# Side-chain swaps in a minibinder against a bacterial RNase H type-1 domain-containing protein

Target sequence: MPKKIIIFTDGGARGNPGPAGLGVYIEDAETGKVLKRHSRFLGQTTNNQAEWRAVVDALEHAKELGAEEVELRSDSELVIKQLNREYKVKNKDLQPHFVRAWNLSLDFKKVTYRHVPRERNKEADRLVNEAIDRHLDAGRG

Starting binder sequence: SEEEEEVEEELERIESELEFAEMLLEELEEPESVEEAKSGLKKLERLEEQLKEKYGKNKKFRGIFRRIRRAIKKNFSVIKNM

Predicted structure:
Amino acid sequence: MPKKIIIFTDGGARGNPGPAGLGVYIEDAETGKVLKRHSRFLGQTTNNQAEWRAVVDALEHAKELGAEEVELRSDSELVIKQLNREYKVKNKDLQPHFVRAWNLSLDFKKVTYRHVPRERNKEADRLVNEAIDRHLDAGRG
Amino acid sequence: SEEEEEVEEELERIESELEFAEMLLEELEEPESVEEAKSGLKKLERLEEQLKEKYGKNKKFRGIFRRIRRAIKKNFSVIKNM
Repeated sequence: MPKKIIIFTDGGARGNPGPAGLGVYIEDAETGKVLKRHSRFLGQTTNNQAEWRAVVDALEHAKELGAEEVELRSDSELVIKQLNREYKVKNKDLQPHFVRAWNLSLDFKKVTYRHVPRERNKEADRLVNEAIDRHLDAGRG
Repeated sequence: SEEEEEVEEELERIESELEFAEMLLEELEEPESVEEAKSGLKKLERLEEQLKEKYGKNKKFRGIFRRIRRAIKKNFSVIKNM
């Protein structure tokens, strides 16, 4: 079981709202080994919904991996500041995700939320696009 | 000014912390089972610890701390009545 993991999350929609997906990319912090590549199609929703659902999915997978420490990275400065409780989550539809993320965080010895530039979040972004593209291609049938 | 921006940022943080605490309390104040009460007690104690570290002497948090302690008593009462 990994002691510490680094997670990259991304969520996005094509349109706001629009077809949306999330991506979660997990590495072992010590070895750099990729532990998880996860993507999910979300249906029709907003960018913010997708970003928050990516955070929740990421923490759920971190729990499954049995990690002791989690560093979660996102290119959404807003979501990171909300996770760090520096900004309010004013949208009531997003508040359940925020509460869920906090509840999940209690299972770890340490959780850190960090903003990263988009250039350093490419793997999660690719997973978002894969989820959306896969669904749209299948739906054309 | 920079001083006004810093005050506004701190007030936003305090309001965010209060709102978050209220959201959790709404879920945890009225457990419906012993299992919920045991889980809720742990969560309420962690919330109290986190807030006391930064805001234990902050007057804006007095109501929240009182409400947390009442919720702890309610959850503990459900556990003991089984």

All structures and changes in binding described here were predicted, not measured.

## Candidate 1: M23→Q and K60→R

What M23→Q and K60→R did to predicted binding was weaken it. In the binder's first helix, M23 had rested against target Q95, F98 and V99, while K60, in the third helix, had no lasting contact. The variant could not be placed confidently on the target. A polar glutamine may have suited that largely hydrophobic patch poorly, but neither swap was tested alone. The starting design remained the running best.

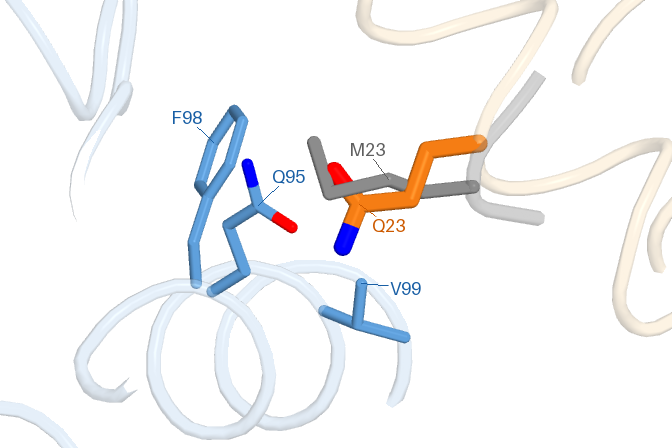
Binder M23→Q is shown with target Q95, F98 and V99, with the old side chain gray, the new one orange and target residues blue. The close-ups each come from a single predicted structure, whose polar contacts are dashed; the text goes by what most predictions agree on, which may be fewer bonds.

## Candidate 2: S16→F and E19→I

The predicted effect of S16→F with E19→I, both in the first helix, was strongly favorable. Binder S16 had touched target K88 and hydrogen-bonded to the backbone of Y87 and K88. The phenylalanine instead lay against target K88 and K90, whose long hydrocarbon stems can support a ring. Binder E19 had only grazed target K88, V89 and Q95, and I19 made no persistent contact.

The pose also shifted: target K88 traded its salt bridge with binder E15 for one with E12, and binder L24 reached target N103. Binder F20 gained contact with target Q95, and both it and binder E17 stopped packing against target R85. This comparison could not divide the credit between the swaps, and both entered the running best.

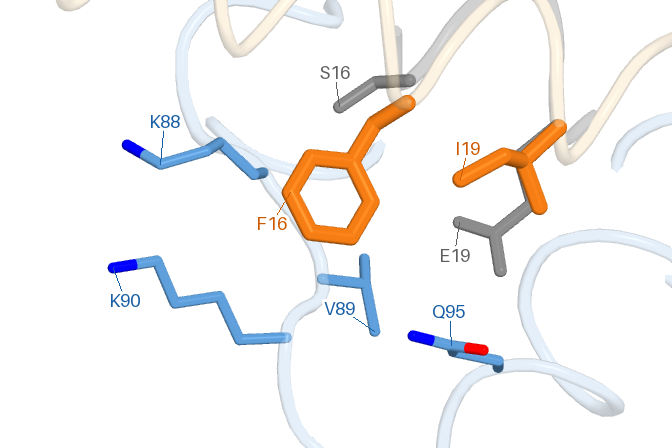
Binder S16→F and E19→I appear with target K88, V89, K90 and Q95, with the old binder laid onto the new pose.

## Candidate 3: F20→M

According to the prediction, the F20→M variant bound better than the running best. From the first helix, F20 had contacted target V89, Q95, F98, V99 and W102, and methionine kept all but V89. Binder F16 now reached target Q95, and binder E17 reached target W102. A flexible hydrophobic chain may have fitted beside the target's aromatic rings more easily than a rigid ring did. The swap was carried forward.

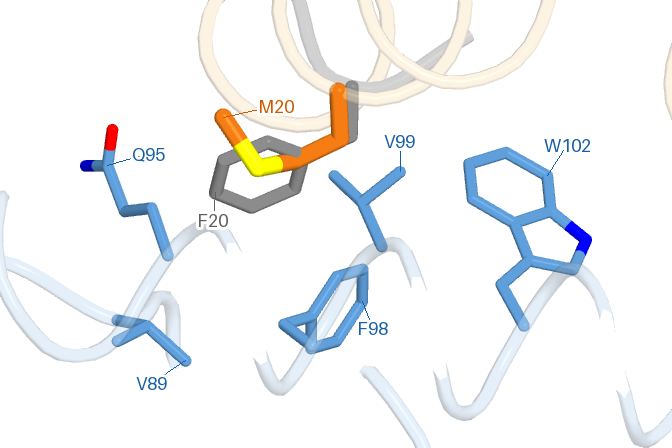
Binder F20→M is shown with target V89, Q95, F98, V99 and W102.

## Candidate 4: E17→V and E27→Q

Together, E17→V and E27→Q in the first helix left modelled binding about as it was. Valine still touched target R85 but lost the glutamate's salt bridge to it and the contact with target W102. New hydrogen bonds from binder R13 and Q50 to target R85 may have compensated. Binder Q27 hydrogen-bonded to target N103 as E27 had, a bond that needs no charge. Neither swap was kept.

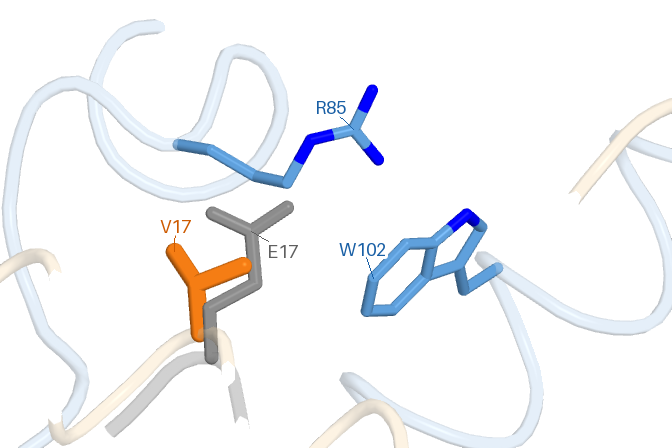
Binder E17→V is shown with target R85 and W102.

## Candidate 5: E17→V

The computed effect of E17→V alone was essentially null. Packing again replaced the salt bridge to target R85, while binder Q50 gained a hydrogen bond to that arginine and binder R13 met target E86. The salt bridge thus seemed replaceable, but the running best retained E17.

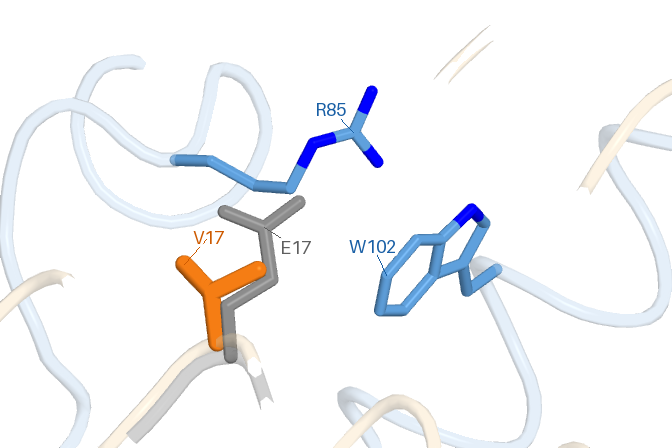
Target R85 and W102 are drawn beside binder E17→V.

## Candidate 6: E53→K

The E53→K variant was predicted to bind much like the running best. Neither side chain at this second-helix position held a contact with the target, which probably explained why reversing the charge mattered so little. The swap was dropped.

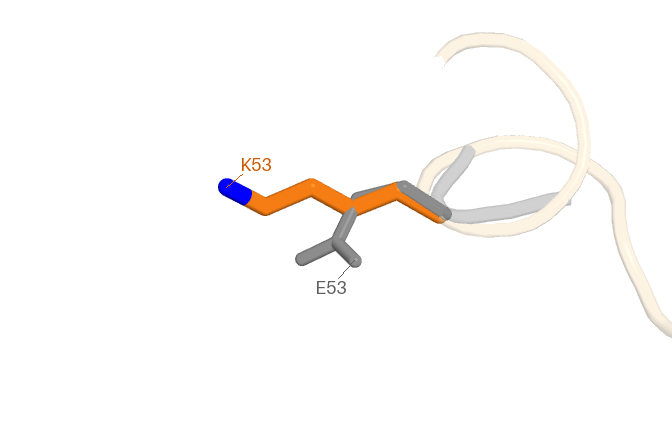
Binder E53→K is shown, with no target residue close enough to draw.

## Candidate 7: E30→N

What E30→N did to expected binding was leave it roughly unchanged. This binder loop position had no stable partner on the target before or after, so removing its charge broke no evident interaction. E30 stayed.

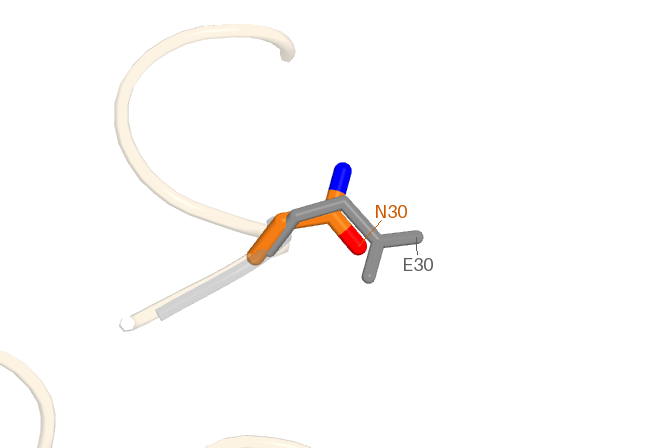
Binder E30→N appears without any nearby target residue.

## Candidate 8: S33→T

For S33→T, the predicted effect on binding was negligible. Threonine preserved the hydroxyl and added a methyl group in a binder loop, where neither residue engaged the target consistently. It was not adopted.

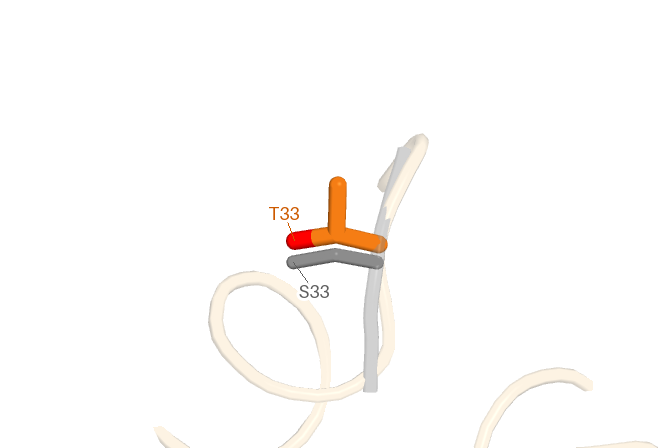
Binder S33→T is shown, with the target too distant to draw.

## Candidate 9: M23→L and K59→P

By the prediction, the variant with M23→L and K59→P bound about as well as the running best. Leucine preserved methionine's hydrophobic contact with target V99. Proline can disrupt a helix, but binder position 59, in the third helix and without a regular target contact, appeared to tolerate it. Both swaps were set aside.

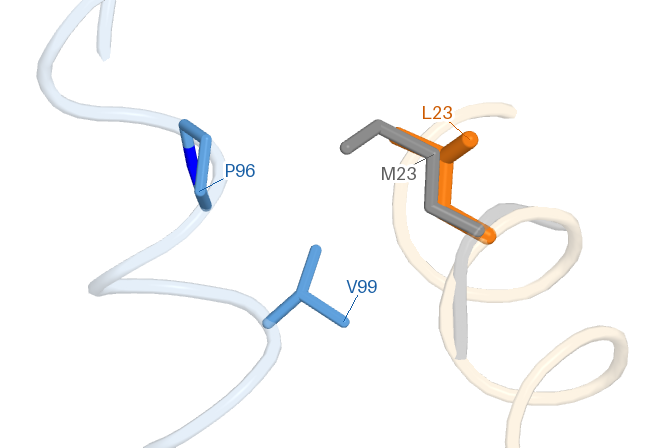
Binder M23→L is shown with target P96 and V99.

## Candidate 10: M23→L

On its own, M23→L left computed binding much as it was. Leucine again leaned on target V99, suggesting that either nonpolar side chain could cover this spot. The running best kept M23.

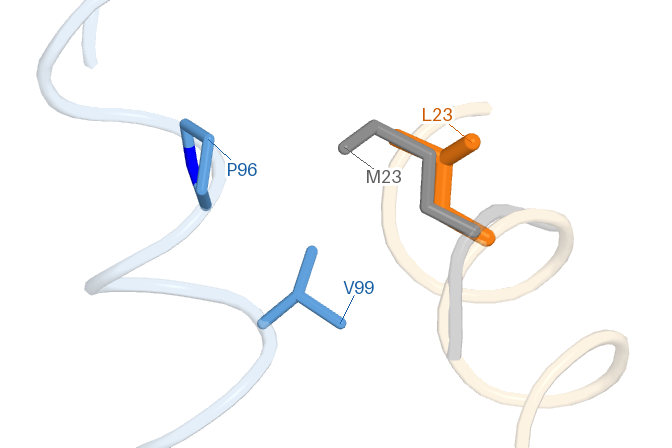
Target P96 and V99 are drawn beside binder M23→L.

## Candidate 11: E17→V and M23→L

The modelled effect of combining E17→V and M23→L was close to null. The valine met target R85 and the leucine met target V99, while binder R13 gained contacts with target E86 and the R85 backbone. These individually neutral swaps offered nothing extra together and were not retained.

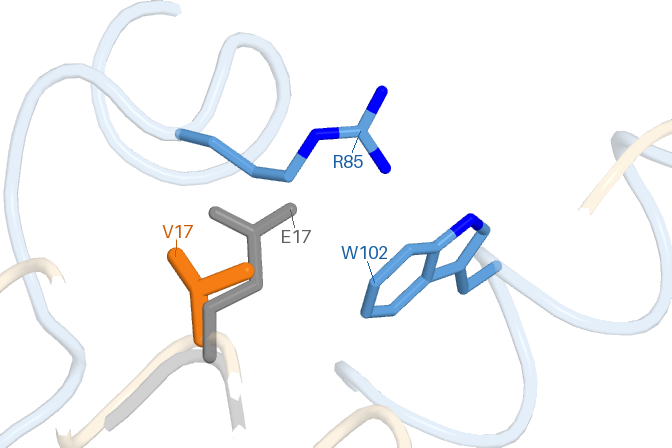
Binder E17→V appears next to target R85 and W102.

## Candidate 12: K54→R

According to the prediction, the K54→R variant bound much as the running best did. In the second helix, K54 had only brushed target R85, whereas arginine packed against it. Arginines can stack, but their like charges may have offset any benefit. K54 stayed.

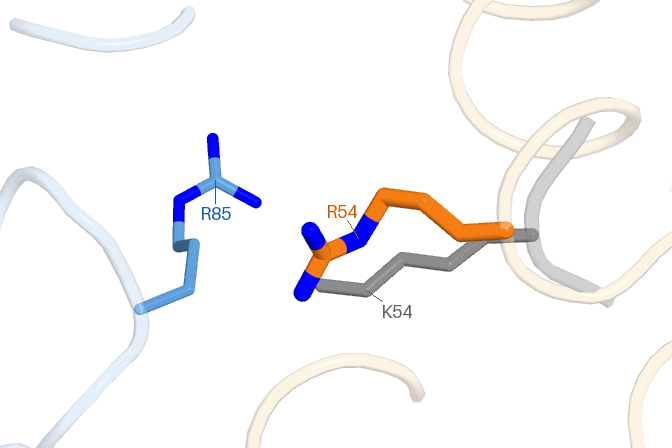
Binder K54→R is shown with target R85.

## Candidate 13: F16→H

Swapping F16→H left predicted binding about the same. In the running best, F16 lay against target K88, V89, Q95 and F98. The smaller, more polar histidine kept only K88 and V89 but added a hydrogen bond to the V89 backbone, perhaps an even trade. It was not carried forward.

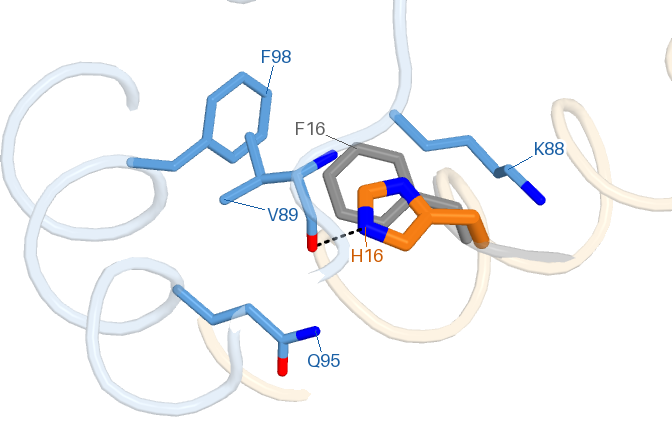
Binder F16→H is shown with target K88, V89, Q95 and F98.

## Candidate 14: L28→N

The predicted effect of L28→N on binding was strongly unfavorable. L28, in the first helix, had scarcely reached target N103, and asparagine held no contact, yet the binder took a different pose. So small a lost contact did not explain the result. Leucine may have supported the binder's own fold, a job for which polar asparagine, a poor helix former, is ill suited. The swap was rejected.

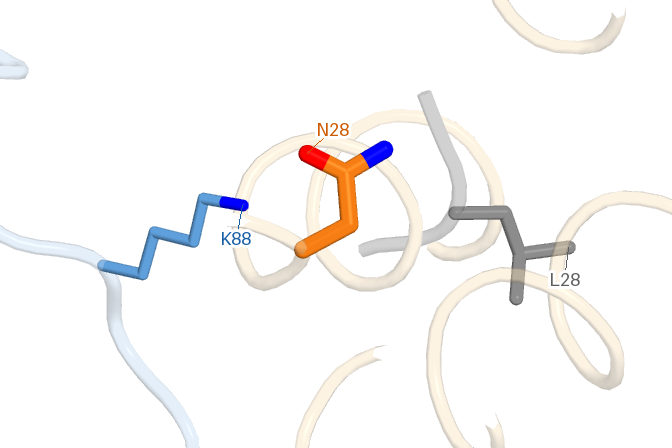
Binder L28→N appears with target K88, with the old binder laid onto the new pose.

## Candidate 15: F16→S

The F16→S variant was expected to bind about as well as the running best. Restoring serine exchanged the ring's packing for a hydrogen bond to the backbone of target V89. Binder R13 gained contacts with target R85, Y87 and K88, while binder M20 lost target W102.

The ring was therefore dispensable, at least with M20 present. This hinted that E19→I had mattered in candidate 2, although that swap was never tested alone and I19's contacts offered no explanation. F16 was retained.

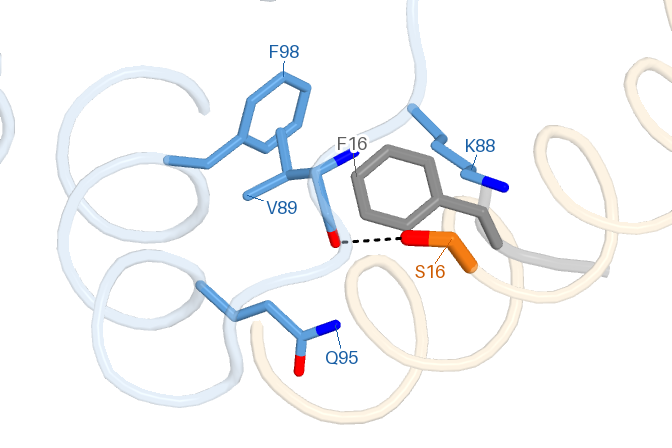
Binder F16→S is shown with target K88, V89, Q95 and F98.

## Candidate 16: K43→Y

What K43→Y did to predicted binding was weaken it greatly. Despite lying near the like-charged target K63, this second-helix lysine had formed a salt bridge with target D107, hydrogen-bonded to N103 and packed along N103 and L106. With tyrosine, no reliable pose emerged. A bulky, neutral ring probably could not replace a flexible stem with a charged tip, and K43 stayed.

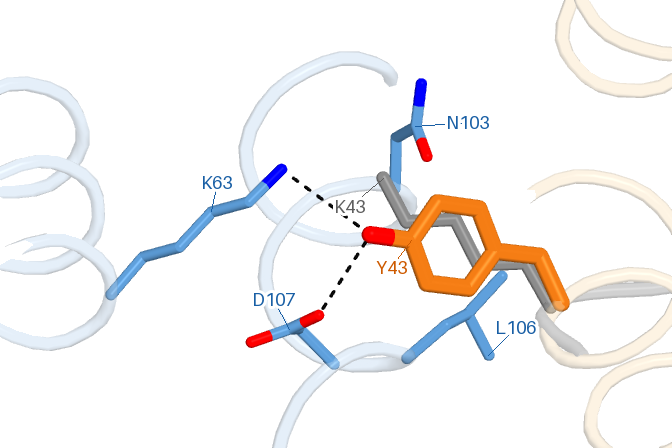
Binder K43→Y is shown with target K63, N103, L106 and D107.

## The final design: S16→F, E19→I and F20→M

Candidate 3 was the overall best, with a confidently modelled interface and far better predicted binding than the start.

Final sequence: SEEEEEVEEELERIEFELIMAEMLLEELEEPESVEEAKSGLKKLERLEEQLKEKYGKNKKFRGIFRRIRRAIKKNFSVIKNM

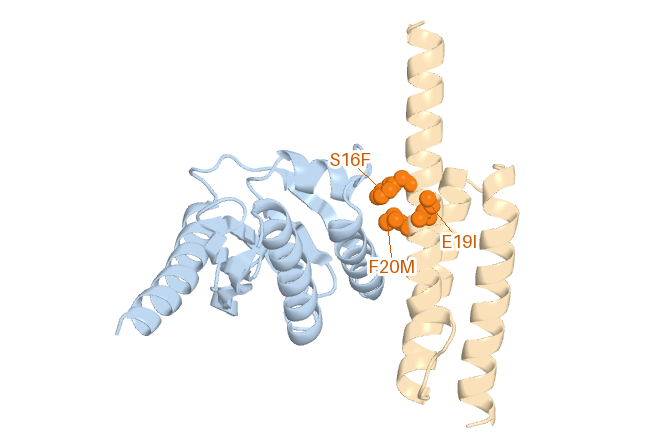
The final complex is shown with the target pale blue, the binder pale orange and side chains that differ from the start as orange spheres.

## What this target wanted from a binder

The predictions favored a hydrophobic face against the target helix bearing Q95, F98, V99 and W102. Binder F16, M20, A21, M23, L24, L47 and L51 supplied it. Methionine was preferred to phenylalanine at 20, leucine served equally at 23, and position 16 also accepted histidine or serine, which bonded to the target backbone. I19 belonged to the favored combination, though its own role remained uncertain.

Around that face, the favored design placed polar side chains. Binder K43 paired with target D107, binder R46 bonded to the backbone of target L106, D107 and F108, and binder Q50 bonded to target W102. Binder E12, E17 and E27 met target K88, R85 and N103 respectively, although the charges at 17 and 27 appeared optional.

The predictions argued against tyrosine in place of binder K43, asparagine in place of L28, and the pairing of M23→Q with K60→R. They offered no gain from the swaps tried away from the interface at binder positions 30, 33 and 53.